Scientist: The target is ribonuclease VapC from Actinomycetes: MIALDASVLIAVLRSADPHHDAALGVFERDDEFVAHTLTLAEVLTGAVRTGQDQELVDLFTRLGIQELGRLENEALRLARLRAETPLKLPDCCVLLAAESQLAALATFDARLAATAAGRGVSVIGG

The starting nanobody, numbered sequentially along its chain, is: QVQLQESGGGLVQAGGSLRLSCAASGNISSLDLMGWYRQAPGKEREFVAAITKSGKTWYADSVKGRFTISRDNAKNTVYLQMNSLKPEDTAVYYCASLPDFYWGQGTQVTVSS

Modelled complex:
Amino acid sequence: MIALDASVLIAVLRSADPHHDAALGVFERDDEFVAHTLTLAEVLTGAVRTGQDQELVDLFTRLGIQELGRLENEALRLARLRAETPLKLPDCCVLLAAESQLAALATFDARLAATAAGRGVSVIGG
Amino acid sequence: QVQLQESGGGLVQAGGSLRLSCAASGNISSLDLMGWYRQAPGKEREFVAAITKSGKTWYADSVKGRFTISRDNAKNTVYLQMNSLKPEDTAVYYCASLPDFYWGQGTQVTVSS
């Protein structure tokens, strides 16, 4: 299982992104994908503005991206991550998704990658 | 800007086959993920299939095993082979360049019993 950061989702969604090919490589793995609700909301905002939000949601479902809904004690768990790491809350959501699901974490954000690795999470990208 | 043109639609009897084509032109160097969506009258447009430049594919459950998406990168063309067609496959089929959602104008597929 692979927890997805917004940087990976944005890169796969923008064909001109310098990480586009690497992001496609993540989805070409024979694996399952999960993303936190806030991560998906962040990525979907552009599609809402262009009226293509439902088509993008359908695409995510068909790519095998599962929405990770509310977790038990989520507010406290996020607060602990925010207090114990240099990460802002959006990245804490990604890290929580990876830790709670015992998943690898896919990101192109160096701070998130380093923080996740320091916590024993396998990182894809870097 | 990308322009997409579908072809190959038509009337076919249930159990029959059709092959749809989608030719891409314009700024095609950025094209990687291509797909097919369909829309039946009075329904929302729904996902059918997608393919990457490297050939990785995804399908809607309702078409899996009956439809095959493929592409010819040299011709910048994506295909949808539709076998074992059913009346419920009747729809306008749209080619899409993903993720920017550049759409073709659609091609009608009608499956009669």

Colleague: All structures and effects on binding here are computed by a model, not measured.

Scientist: What does L98I do in the binder's CDR3?

Colleague: The starting nanobody cannot be placed reliably, so L98's contacts are unknown. The substitution gives a predicted gain and becomes the baseline. I98 only grazes target L59, too little to explain the improvement.

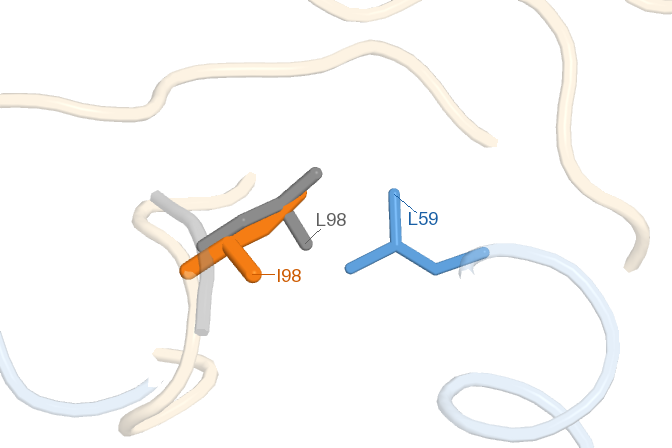
L98I is shown near target L59, with the old side chain gray, the new one orange and the target residue blue. Only one of the repeated predictions is pictured each time, with dashes for its possible hydrogen bonds; only those that persist from model to model count as bonds in the text.

Scientist: And D32N/F101Y?

Colleague: In CDR1, D32 rests against target L24, close to the similarly charged D21. In CDR3, F101 lies against target Q52 and E55. The modelled interface deteriorates sharply, leaving no dependable pose. Either substitution could be responsible.

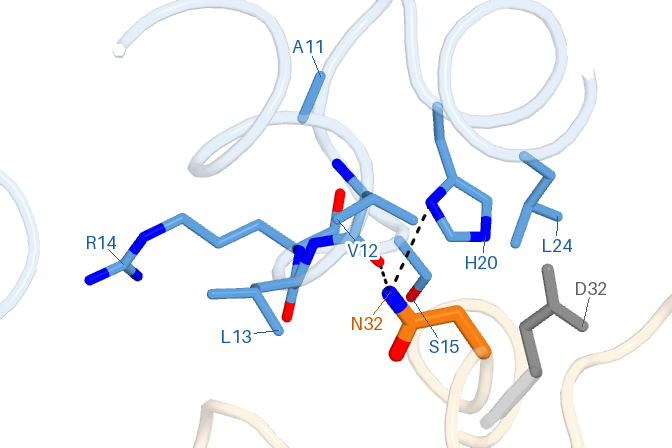
D32N is shown with target residues including S15, H20 and L24.

Scientist: What about D32V/T52N?

Colleague: This replaces the same aspartate along with CDR2's T52, which hydrogen-bonds to target E28. The predicted loss is large, and the binder's placement is uncertain. Disturbing the E28 bond may contribute, but valine's effect cannot be separated out.

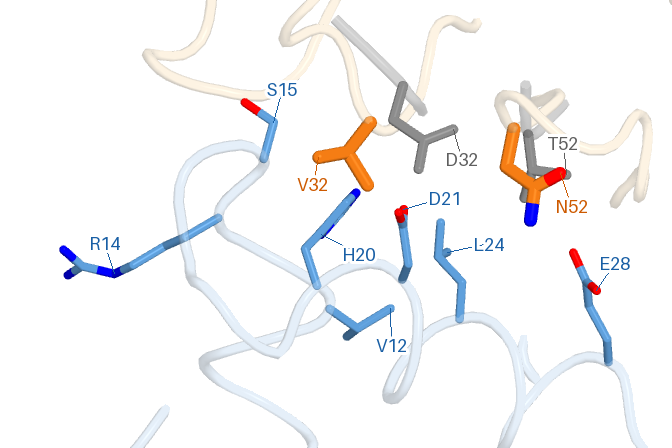
D32V/T52N is overlaid on the baseline pose, near target D21, L24 and E28.

Scientist: How does T52A/P99F fare?

Colleague: T52 offers its hydroxyl to target E28, while P99 in CDR3 sits against target L13 and R14. The design is predicted to bind worse and has no reliable pose. Losing either the hydroxyl or proline's backbone constraint could account for that.

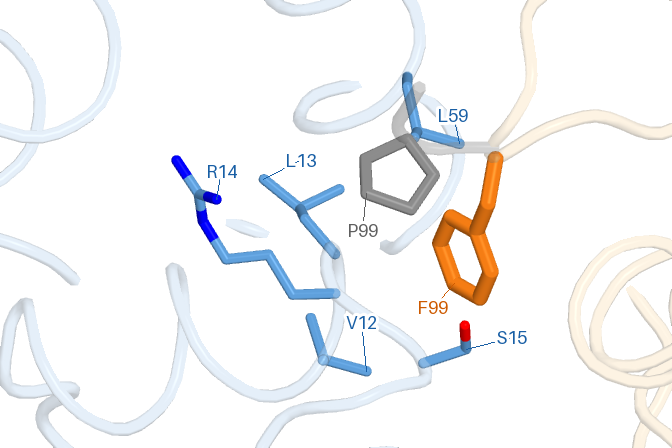
P99F is shown with target V12, L13, R14, S15 and L59.

Scientist: What happens with S29R in CDR1?

Colleague: S29 has no consistent target contact. Arginine is predicted to be tolerated, with essentially no change, so the baseline stays. R29 just brushes target S15, while binder D32 and W58 lose their packing against target L24 and R62, respectively.

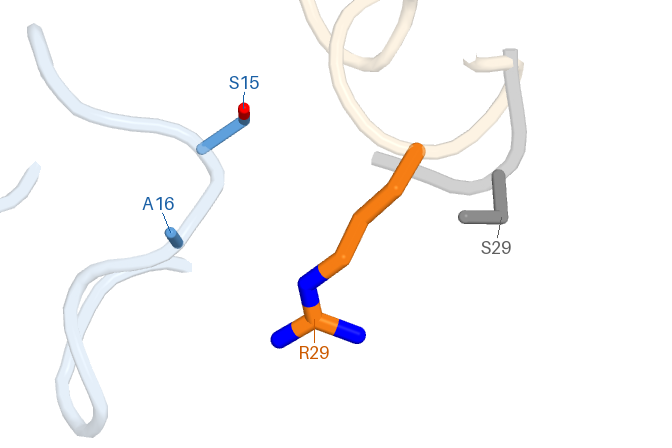
S29R is shown beside target S15 and A16.

Scientist: And P99Y?

Colleague: This replaces only the proline against target L13 and R14. It is predicted to be very damaging, and no clear binding arrangement emerges. Tyrosine may be too bulky here, or CDR3 may need proline to hold its shape.

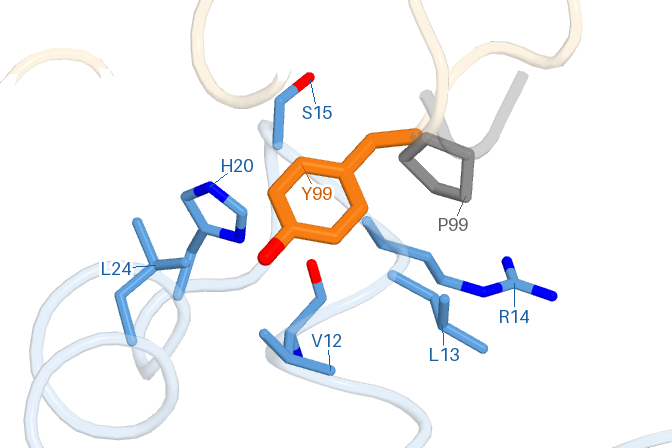
P99Y is overlaid on the baseline pose, near target L13, R14, S15 and H20.

Scientist: What about S29R/D32S?

Colleague: S29 lacks a steady partner, and D32 touches target L24 near the acidic D21. The modelled interface improves greatly, making L98I/S29R/D32S the baseline. R29 hydrogen-bonds to the target backbone at S15 and D17 and leans on S15, while S32 hydrogen-bonds to target H20. Binder S30 gains a bond to S15, and F47 and T52 gain packing against target L59 and L24, respectively, though P99 leaves L13.

Since S29R alone changes little, D32S makes the difference in this pairing. A small, neutral side chain probably relieves repulsion from D21 and lets CDR1 settle where arginine can reach the backbone. D32S alone is untested.

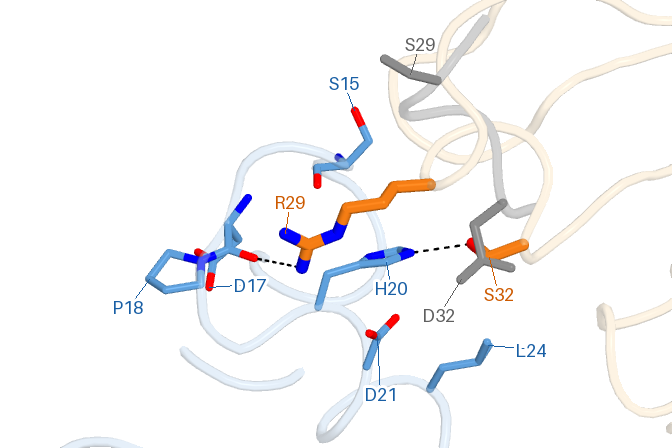
S29R/D32S is shown with target residues including S15, D17, H20 and D21.

Scientist: What does R29I do?

Colleague: R29 bonds to the backbone of target S15 and D17. Isoleucine brings a large predicted loss, with no trustworthy pose. Its side chain cannot donate hydrogen bonds, which likely costs CDR1 an anchor.

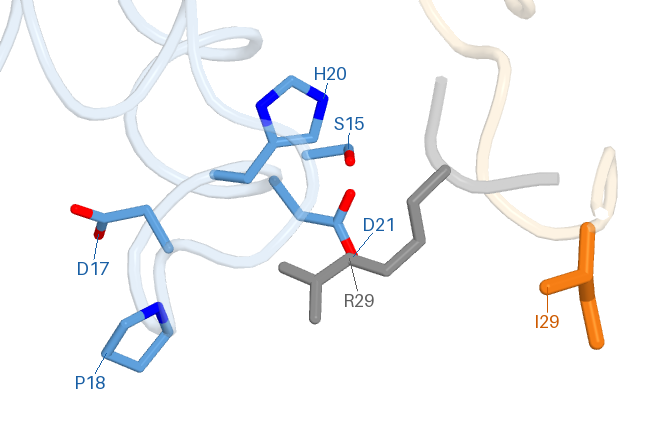
R29I is overlaid on the baseline pose, near target S15, D17 and P18.

Scientist: And W58S in CDR2?

Colleague: W58 lies against target L63. The design is far inferior by the score, and its position on the target is unresolved. Serine probably offers too little nonpolar surface to cover that leucine.

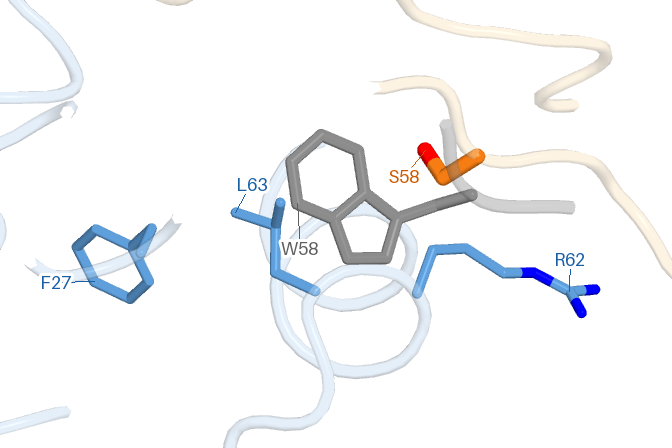
W58S is shown with target F27, R62 and L63.

Scientist: How about S30N/S32Y?

Colleague: These CDR1 serines hydrogen-bond to target S15 and H20, respectively. The design is predicted to bind much worse and cannot be placed with confidence. Both replacements are larger, so crowding is plausible at either position.

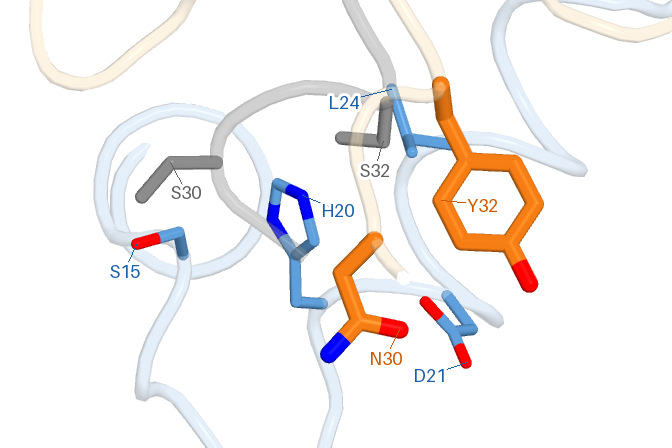
S30N/S32Y is shown with target S15, H20, D21 and L24.

Scientist: What happens with P99W?

Colleague: In this baseline, P99 rests against target S15 and H20. The modelled interface deteriorates greatly, and the pose shifts. W99 reaches a hydrophobic patch of target V12, L13, F27, L59 and L63, and other binder contacts form with L24, L63 and E28. However, CDR1 loses the bonds from R29 to D17, S30 to S15 and S32 to H20. The added packing apparently cannot make up for that polar network.

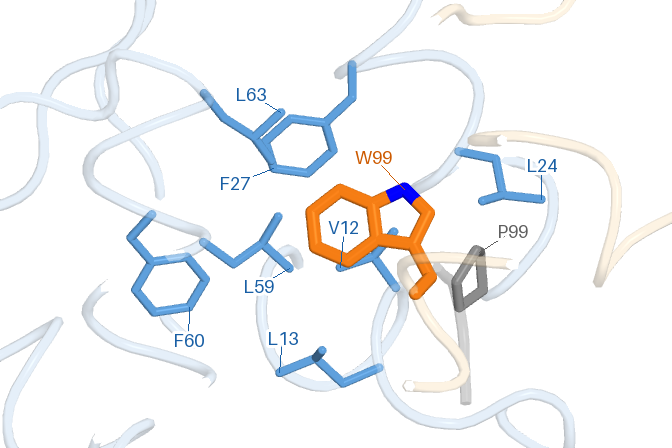
P99W is shown near target V12, L13, F27, L59 and L63, with the old binder overlaid on the new pose.

Scientist: And N27Y/D100E?

Colleague: N27 in CDR1 hydrogen-bonds to target S15. D100 in CDR3 bonds to that serine's side chain and backbone, and pairs backbone to backbone with target L13. The predicted loss is large, with no reliable placement. Either longer side chain might spoil the bonding geometry around S15.

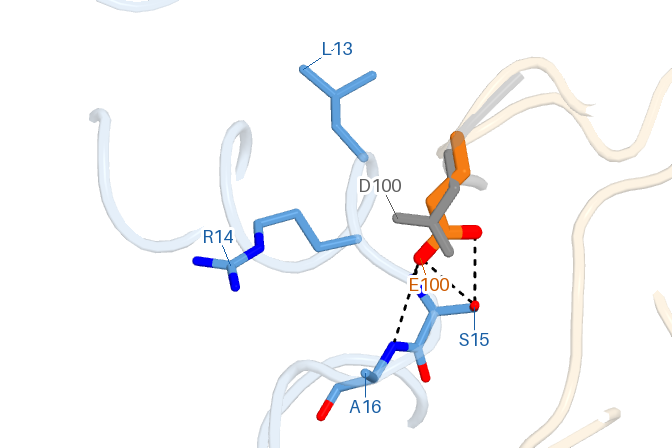
D100E is shown with target L13, R14, S15 and A16.

Scientist: What about R29D?

Colleague: This again replaces the arginine bonded to the target backbone at S15 and D17. It is predicted to be highly damaging. D29 finds no steady partner, S30 loses its bond to S15, and F47 and T52 lose contact with target L59 and L24, although P99 gains target V12 and L13. Like isoleucine, aspartate lacks arginine's reach and hydrogen-bond donors, which may explain both results.

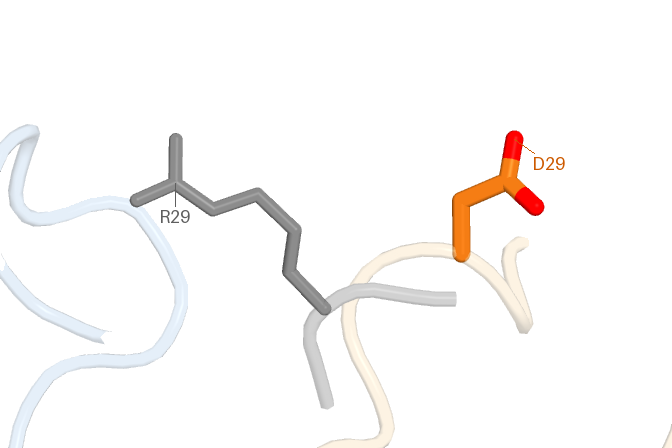
R29D is shown with the old binder overlaid on the new pose and no target residue close enough to draw.

Scientist: How does S54A/K56E fare in CDR2?

Colleague: S54 hydrogen-bonds to target E28, and K56 lies against it. The design is far inferior by the score, with no convincing pose. Removing the hydroxyl and putting an acid beside E28 could each contribute.

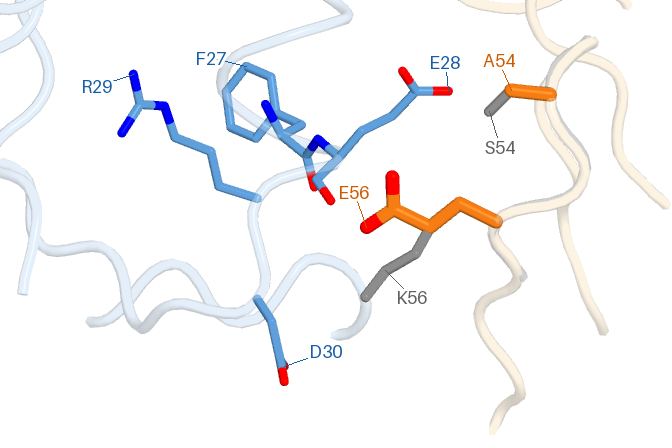
S54A/K56E is overlaid on the baseline pose, near target F27, E28, R29 and D30.

Scientist: And S32A?

Colleague: S32 hydrogen-bonds to target H20. The alanine design is predicted to bind worse. A32 makes only glancing contact with target H20 and L24, suggesting that serine's hydroxyl matters beyond its being small and uncharged.

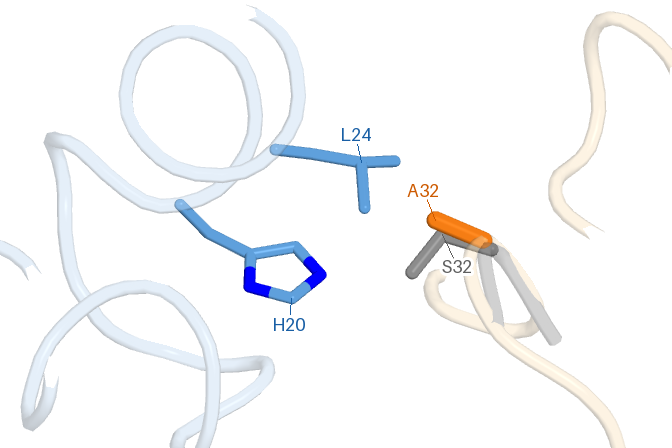
S32A is shown beside target H20 and L24.

Scientist: What does R29N/P99E do?

Colleague: R29 holds the target backbone at S15 and D17, and P99 touches target S15 and H20. The predicted loss is large, and the pose becomes uncertain. Asparagine may be too short, or glutamate may unsettle CDR3, but neither is tested alone.

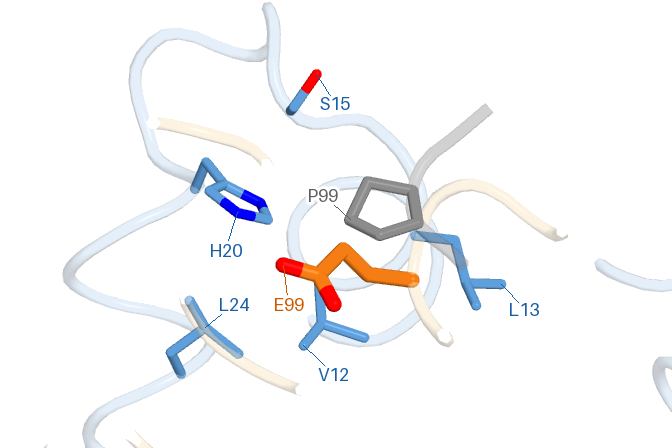
P99E is shown with target residues including L13, S15 and H20.

Scientist: What about L33P/Y59H?

Colleague: L33 in CDR1 only skims target L24, and Y59 in CDR2 does the same to target R62. The modelled interface deteriorates severely, leaving no dependable pose. Such light contacts do not explain this, though proline might distort the binder's own backbone.

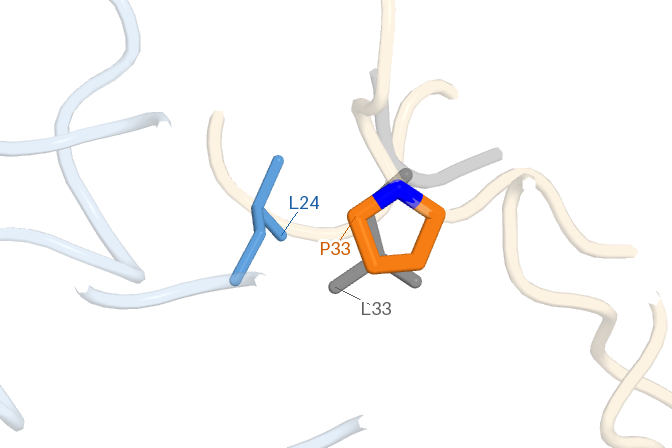
L33P is shown beside target L24.

Scientist: And W58I?

Colleague: This replaces the tryptophan against target L63. The design is predicted to bind much worse. I58 contacts target R62 and L63, and K56 gains a bond to target F27's backbone. However, F47 loses target D58 and L59, and R29 loses its bond to S15's backbone. Together with W58S, this suggests that tryptophan's size and shape support the wider interface.

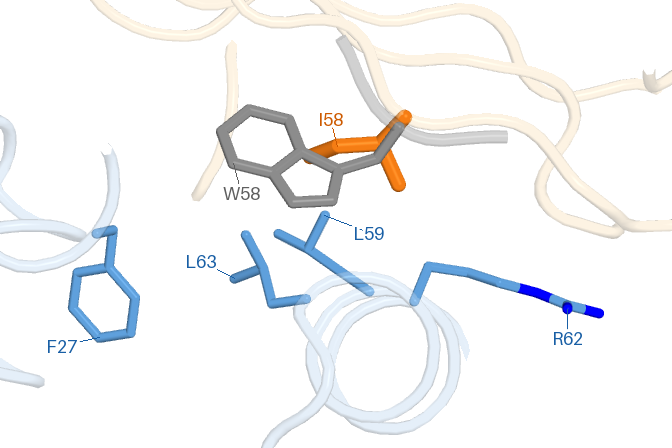
W58I is shown with target F27, L59, R62 and L63.

Scientist: Which design is best overall?

Colleague: L98I/S29R/D32S, which has a confidently predicted interface and is far superior to the start by the score: QVQLQESGGGLVQAGGSLRLSCAASGNIRSLSLMGWYRQAPGKEREFVAAITKSGKTWYADSVKGRFTISRDNAKNTVYLQMNSLKPEDTAVYYCASIPDFYWGQGTQVTVSS

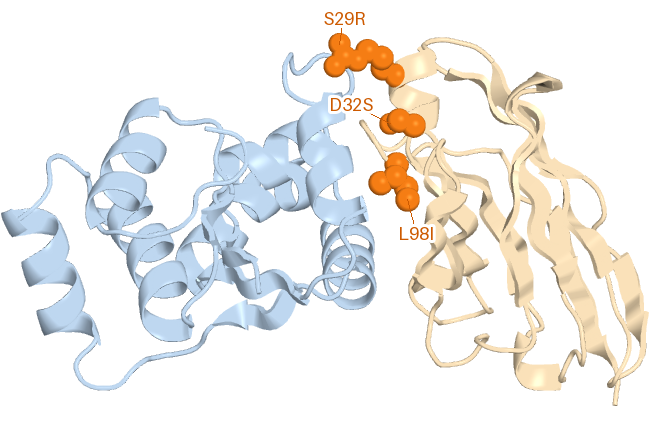
The final complex shows the target in pale blue and the binder in pale orange, with side chains changed from the start as orange spheres.

Scientist: What does this target want from a binder?

Colleague: The predictions favor a hydrogen-bond network around target S15, D17 and H20. On the binder, that means a long donor, arginine, at 29 and a small hydroxyl side chain at 32, alongside N27, S30 and D100. They also favor proline at 99, tryptophan at 58 against target L63, and isoleucine over leucine at 98, beside target L59.

Binder T52, S54 and K56 surround target E28, though these, like N27, S30 and D100, change only in paired substitutions, so their individual importance is uncertain. The same holds for F101, against target Q52, E55 and L56. The untested framework adds modelled contacts: Y37 and W103 around target E55, F47 against target D58, L59 and R62, and salt bridges from R45 to target E55 and D61 to target R62.

The predictions disfavor acids at binder 29 and probably 32, aromatic side chains at 99, smaller ones at 58, and extra hydrophobic packing that comes at the expense of CDR1's hydrogen bonds.